Mutating a minibinder against a Nippostrongylus brasiliensis SCP domain-containing protein

The target is an SCP domain-containing protein from Nippostrongylus brasiliensis, or possibly one domain of it: MHSISLLCLLPVVAAYIRPPPCGVSYEEGEAYKAYAERVKYGLIASCNLFREAEKALWSGYSPDLENGIKYWVTKSTEYKGSPKFVTVLKQVMAEMPTSLDGRVKTYGCAYSLEYGANGKNTFHVGCLFSRRTYYYGRM

The starting design is a 66-residue minibinder: MRVVLDSNKIRVIETQTGRLFLRVGDRAYPIPPVGPEPLRHIPPTPNDRYLVEYDPETDELTVRRL

In silico complex, binder last:
């Protein structure tokens, strides 16, 4: 959020343009929220879980599940060309499991693109769900 | 670390925010925004090989096509 001079302005980021929450675009966030709501009503987005999901996807390391506190759900699909990735995201998330431990309270998700040999590209989605309430960070 | 990889062993990961990582084995290394090649746009051919060097003291990764 950086000011712009006009007083009635905003900050342009506060009144007319909001920064994307937790590093995701509005459309991405809505897709993640729609899936999370199919898993359980009232799940709260946690920026820590969003960041952790993103790190798990680019690093290739599974997240620490904290002895059954967290649940890591992933799905991947191959794609060609340059699709609109929000569309691919929604399609992949429609196939992701929705039956999880009913005690989950928070969620965070990410996707990543993997470029492979011979033009074989893969779209990866991962979501973390946690039985803890996370309120650090925005969202 | 210094390794020569066939192009079919190269994996480039792009996050939803546009960050790039080179996956080598079970490790991922950030690709600097200024690099010799935009790896995400190069479809590797079967005959290409890459020299990958990582300096843990400076946390620098270099990738060069051979």
């Amino acid at each position: 959020m950086h000011s712009i001079s006009l007083l009635c302005l905003l900050p342009v980021v506060a009144a007319y343009i909001r920064p994307p929450p937790c590093g995701v675009s509005y459309e991405e966030g809505e897709a993640y929220k729609a899936y999370a709501e199919r898993v359980k009503y009232g799940l709260i987005a946690s920026c820590n879980l969003f960041r952790e999901a993103e790190k798990a996807l680019w690093s290739g390391y599974s997240p620490d599940l904290e002895n059954g506190i967290k649940y890591w759900v992933t799905k991947s699909t191959e794609y060609k060309g340059s699709p609109k990735f929000v569309t691919v995201l929604k399609q992949v998330m429609a196939e992701m499991p929705t039956s999880l431990d009913g005690r989950v309270k928070t969620y965070g998700c990410a996707y990543s693109l993997e470029y492979g040999a011979n033009g074989k590209n893969t779209f990866h989605v991962g979501c973390l769900f946690s039985r803890r309430t996370y309120y650090y960070g925005r969202m | 670390m210094r390794v020569v990889l066939d192009s079919n062993k190269i994996r480039v990961i792009e996050t939803q925010t546009g960050r790039l990582f080179l996956r080598v084995g079970d490790r991922a290394y950030p690709i600097p925004p200024v690099g010799p090649e935009p790896l995400r746009h190069i479809p590797p051919t079967p005959n290409d090989r890459y020299l990958v060097e990582y300096d843990p003291e400076t946390d620098e990764l270099t990738v060069r096509r051979l």

All structures and binding effects here come from computation, not experiment.

Round 1 makes R23Y in the binder's third strand, where the arginine grazes target W58, S59 and G60. The variant is predicted to bind about as well as the starting design, which remains the incumbent, the best design so far. The tyrosine hydrogen-bonds to the backbone of target W58 and G60, but binder R11 loses its packing against target E114, perhaps cancelling the gain.

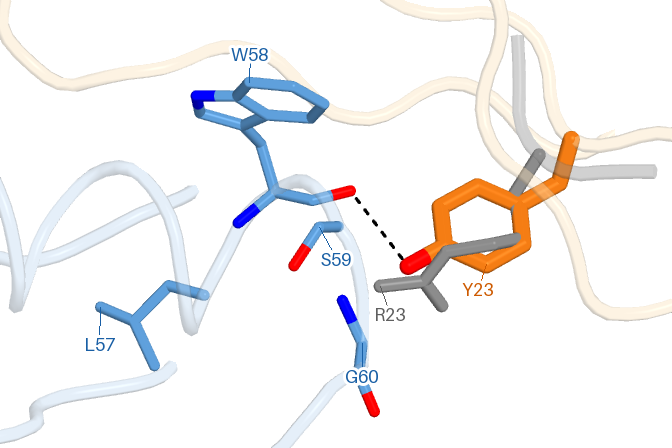
R23Y beside target W58, S59 and G60, with the old side chain gray, the new one orange and target residues blue. Here and below, any dashes link polar atoms that lie close in one sampled model; the text follows the consensus of the predictions, so the two can differ.

Round 2 tries I10R/R11V/F21L. Binder I10 skims target Y115 to A117, R11 forms a salt bridge with target E114, and F21 rests against target W58. This variant is modelled as a far weaker binder and cannot be placed reliably on the target. Losing the charge pair or the aromatic contact could be responsible, but the mutations cannot be judged separately.

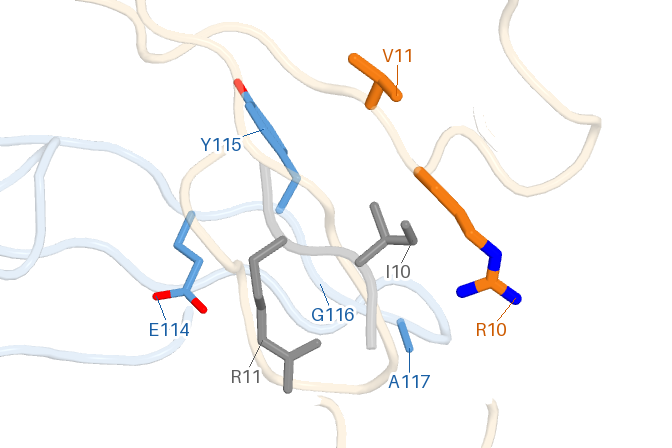
R11V and I10R laid onto the earlier design's pose, near target E114 to A117.

Round 3 makes R27K in the binder's fourth strand, at a residue that brushes target Y61. The prediction: likely on par with the incumbent. Lysine keeps both the positive charge and the faint contact.

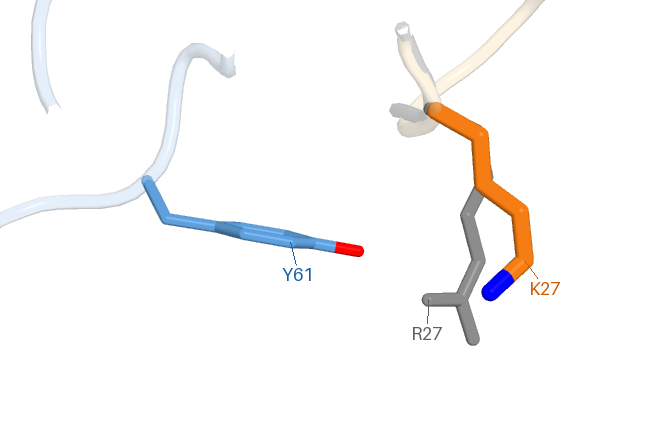
R27K beside target Y61.

Round 4 combines N8T/F21Y/P43A. Binder N8 grazes target A117, F21 lies against target W58, and P43 has no lasting partner. Computed affinity stays about where it was. Binder T8 and Y21 keep the old contacts, A43 skims target S82, and R40 adds contacts with target F85 and Y115. Tyrosine probably serves at position 21 because it preserves the aromatic ring.

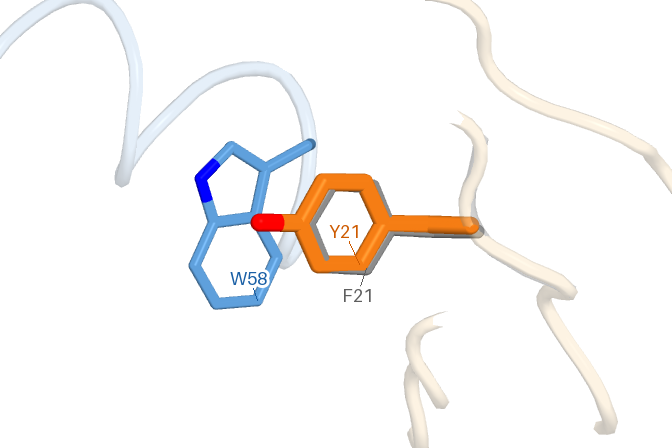
F21Y beside target W58.

Round 5 tests Q16Y/T17N/P44S. Binder Q16, in a loop, nestles against target A110 and Y111 and hydrogen-bonds to target Y32 and the Y111 backbone. Binder T17 brushes target G23 and E54, and P44 leans on target A117. The binder's predicted hold loosens greatly, and no dependable bound structure emerges. A bulky ring may be unable to reproduce glutamine's hydrogen bonds, although the other mutations could contribute.

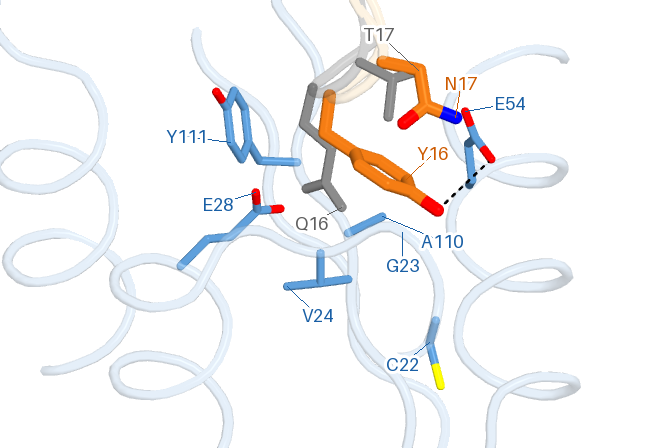
Q16Y and T17N with target G23, E54, A110 and Y111.

Round 6 makes E14D in the binder's second strand. E14 pairs backbone to backbone with target L113, lies against target L113 and Y115, and hydrogen-bonds to the latter. The mutation is expected to leave the binder far less able to bind, with no clear placement on the target. Aspartate keeps the charge but is one methylene shorter, so reach appears to matter here.

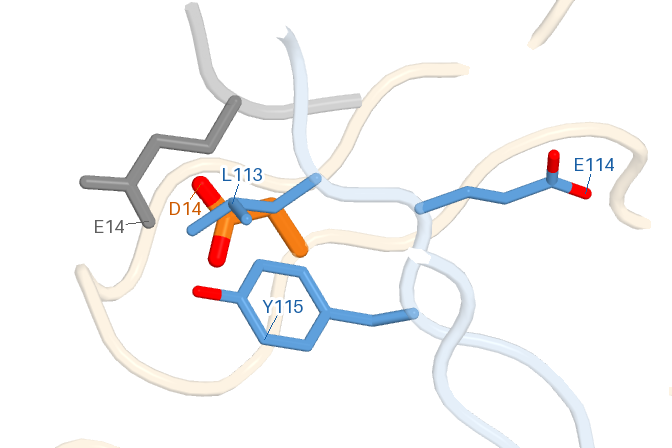
E14D laid onto the earlier design's pose, near target L113, E114 and Y115.

Round 7 tries Q16F/D26M/R27K. Binder Q16 hydrogen-bonds to target Y32 and Y111, while D26 skims target S59 and Y61, and R27 that same tyrosine. The variant is computed to be a much weaker binder, and its contacts are uncertain. R27K alone is neutral, so suspicion falls on another aromatic replacement of Q16, though D26M cannot be excluded.

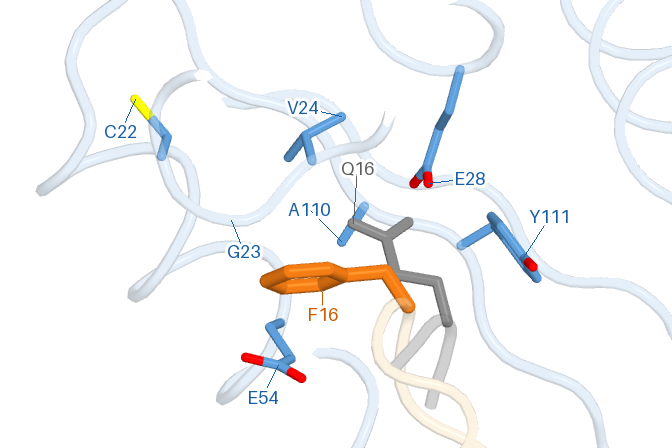
Q16F with target V24, E28, A110 and Y111.

Round 8 makes V12E in the binder's second strand. The valine sits against target Y115, and their backbones are hydrogen-bonded. The prediction: likely a far poorer binder than the incumbent. No trustworthy complex results, plausibly because a carboxylate is costly to shield from water where a nonpolar side chain used to lie.

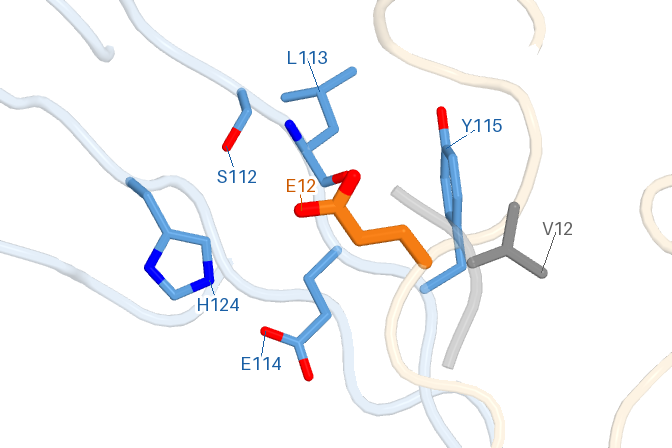
V12E laid onto the earlier design's pose, near target S112 to Y115 and H124.

Round 9 tests R27Y, replacing the binder arginine that brushes target Y61. Predicted affinity rises, and this variant becomes the incumbent. The tyrosine has no persistent target contact, so its own interactions do not explain the gain. Elsewhere, binder L39 meets target Y115 and R40 engages target S82 and F85, while R11 loses packing against target E114. The effect may be indirect, through a shift in how the binder sits.

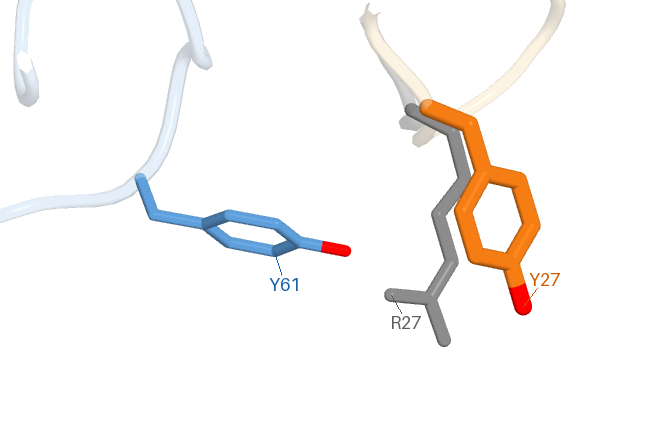
R27Y with target Y61.

Round 10 makes P44E in the binder's fifth strand, where the new incumbent's proline rests on target Y115. The modelled hold loosens. Glutamate only skims target G116 to G119, and the newly gained contacts of binder L39 and R40 disappear as R40 moves against target Y115. Proline may help support this incumbent's particular seating.

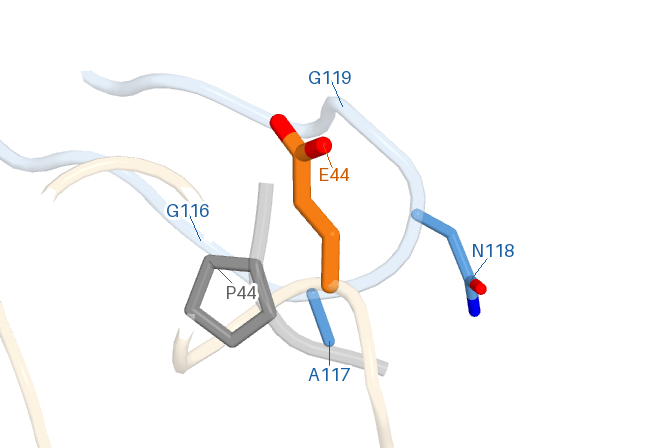
P44E near target G116 to G119, with the old binder laid onto the new pose.

Round 11 puts N8P in a binder loop, where the asparagine grazes target A117 to G119. The variant is expected to be about as able to bind, and the incumbent stays. Proline still brushes target A117, while contacts elsewhere trade off: binder T17 gains a hydrogen bond to target E54, for example, and R40 loses one to target S82. Position 8 looks peripheral.

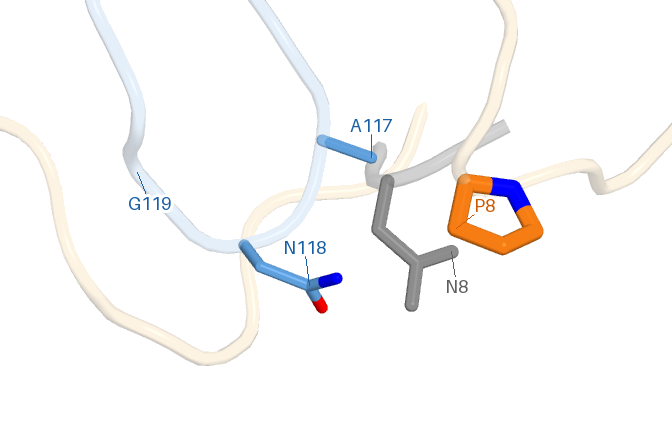
N8P beside target A117, N118 and G119.

Round 12 combines N8Y/R23Y/P44W. Binder N8 lightly contacts target A117 to G119, R23 skims target W58 to G60, and P44 rests on target Y115. The variant is predicted to be a far weaker binder. Yet binder Y23 hydrogen-bonds to the target backbone from W58 to G60, W44 meets target A117 and pairs with the N118 backbone, and Y8 grazes target A117. Contacts lost by binder D26, L39 and R40 may outweigh these, but they do not clearly explain so large a drop.

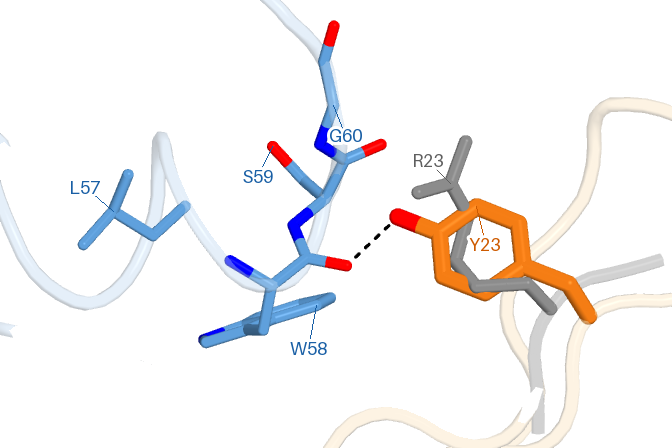
R23Y beside target L57 to G60.

Round 13 makes V12W, at the binder valine that pairs with and lies against target Y115. The prediction: likely a poorer binder than the incumbent. Tryptophan keeps both interactions, so the contacts offer no clear cause. Together with V12E, this suggests that the site prefers a compact nonpolar residue and tolerates bulk better than negative charge.

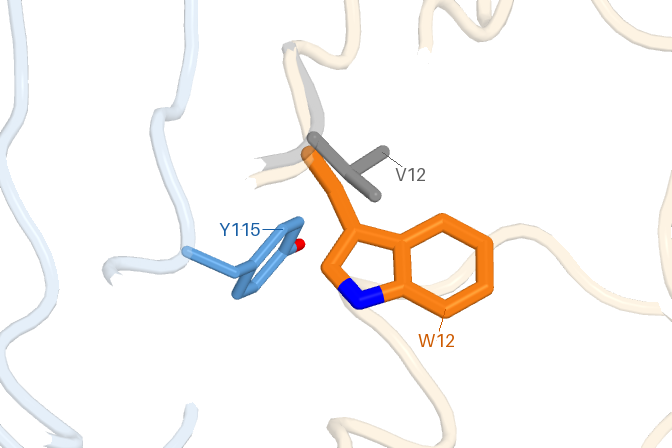
V12W beside target Y115.

Round 14 tries Y27R/P43V/P44E. Binder Y27 has no lasting partner, P43 skims target G81, S82, Y115 and N121, and P44 rests on target Y115. Computed affinity rises sharply, and the variant becomes the incumbent. None of the new residues holds a steady target contact. Instead, binder M1 and V3 settle against target Y115 and L5 against target G116, while binder L39 leaves target Y115, R40 loses its bond to target S82, and E14 its packing against target L113.

The binder seems to reseat, bringing its first strand into the interface. No single mutation can take the credit. Notice that Y27R undoes an earlier predicted gain and that P44E alone is unfavorable in round 10, so a mutation's effect may depend on its company.

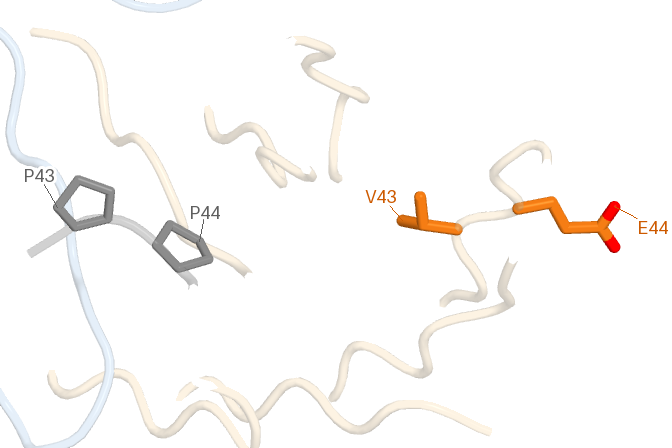
P43V and P44E, with the old binder laid onto the new pose and no target residue close enough to draw.

Round 15 makes A28V in the binder's fourth strand, where alanine sits against target W58. The predicted hold is essentially unchanged, and the incumbent stays. Valine also reaches target S59, but binder R23 loses its hydrogen bond to that residue's backbone, possibly an even exchange.

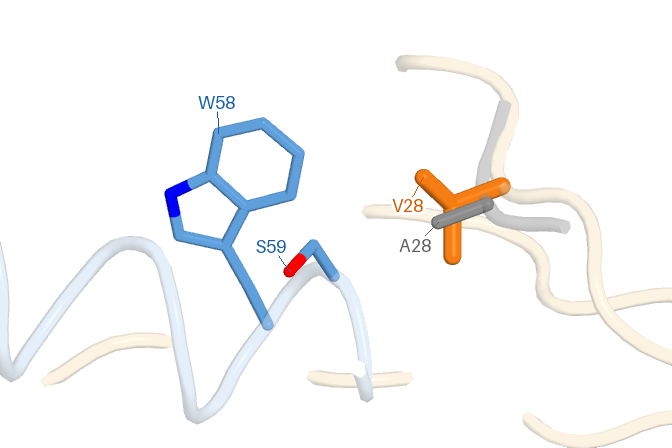
A28V beside target W58 and S59.

Round 16 tests V3E/R11V/Q16Y. Binder V3 lies on target Y115, R11 contacts target G116 and forms the salt bridge with target E114, and Q16 hydrogen-bonds to target Y32 and Y111. These mutations are expected to leave the binder far less able to bind, and its position becomes uncertain. Each could disrupt a useful interaction. R11V and Q16Y both appear in earlier steep drops, but neither is tested alone.

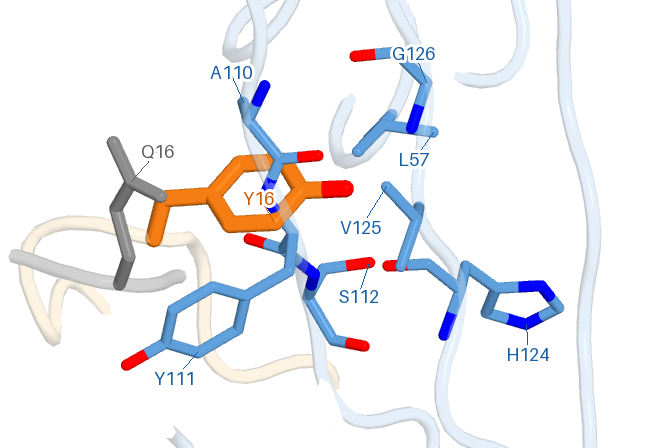
Q16Y laid onto the earlier design's pose, near target L57, A110, Y111 and S112.

Round 17 combines M1Y/L5F/R27L. Binder M1 leans on target Y115 and L5 on target G116, while R27 has no steady partner. The variant is modelled as a weaker binder than the incumbent. Binder F5 spreads over target Y115 to A117 and pairs with the N118 backbone, and L27 brushes target Y61, but Y1 makes no lasting contact. Losing methionine's flexible fit may outweigh the additions, though the cause is not isolated.

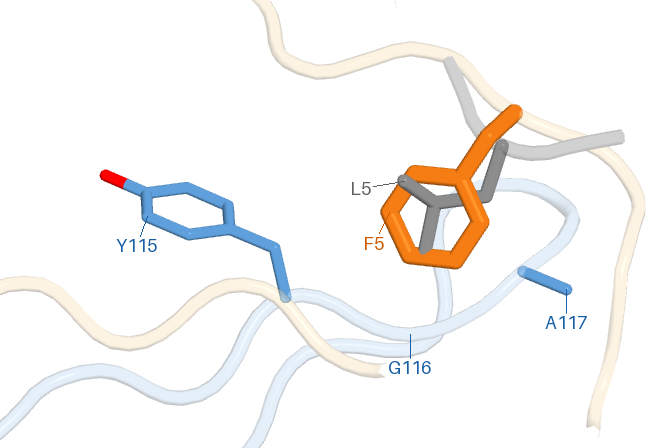
L5F beside target Y115, G116 and A117.

The best design overall comes from round 14. It differs from the start only by P43V/P44E and is predicted to bind far better, with a confidently modelled interface: MRVVLDSNKIRVIETQTGRLFLRVGDRAYPIPPVGPEPLRHIVETPNDRYLVEYDPETDELTVRRL

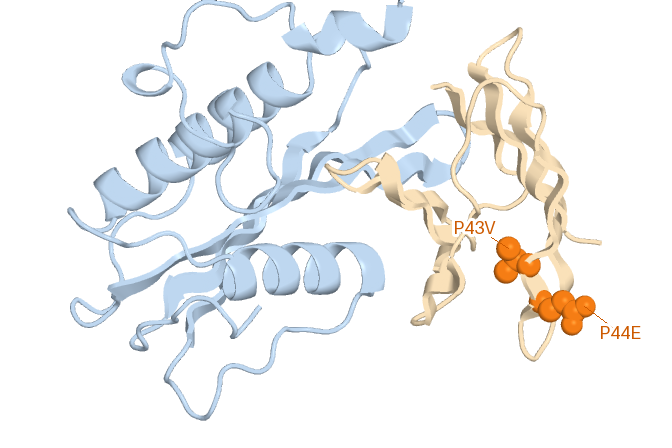
The final complex, with the target pale blue, the binder pale orange and side chains that differ from the start as orange spheres.

The predictions favor a binder whose second strand pairs with the target backbone at L113 and Y115. Along that strand and the following loop, they favor a compact nonpolar residue at 12, glutamate's full reach at 14 and, on the evidence of combined mutations, arginine at 11 for target E114 and glutamine at 16 for target Y32 and Y111. In the best model, binder I13, T15, an aromatic residue at 21 and a small one at 28 surround target W58, while the threonines at 15 and 17 hydrogen-bond to target E54. Nonpolar binder residues at 1, 3 and 5 cover target Y115 and G116, an arrangement that appears with R27, V43 and E44 together.

The predictions argue against negative charge or great bulk at binder position 12, a shorter acid at 14 and, less certainly, aromatic rings at 16 or valine at 11. They also caution against judging a mutation by its own contacts: extra ones around target S59 or N118 bring no computed benefit in these variants, whereas changes outside the interface can.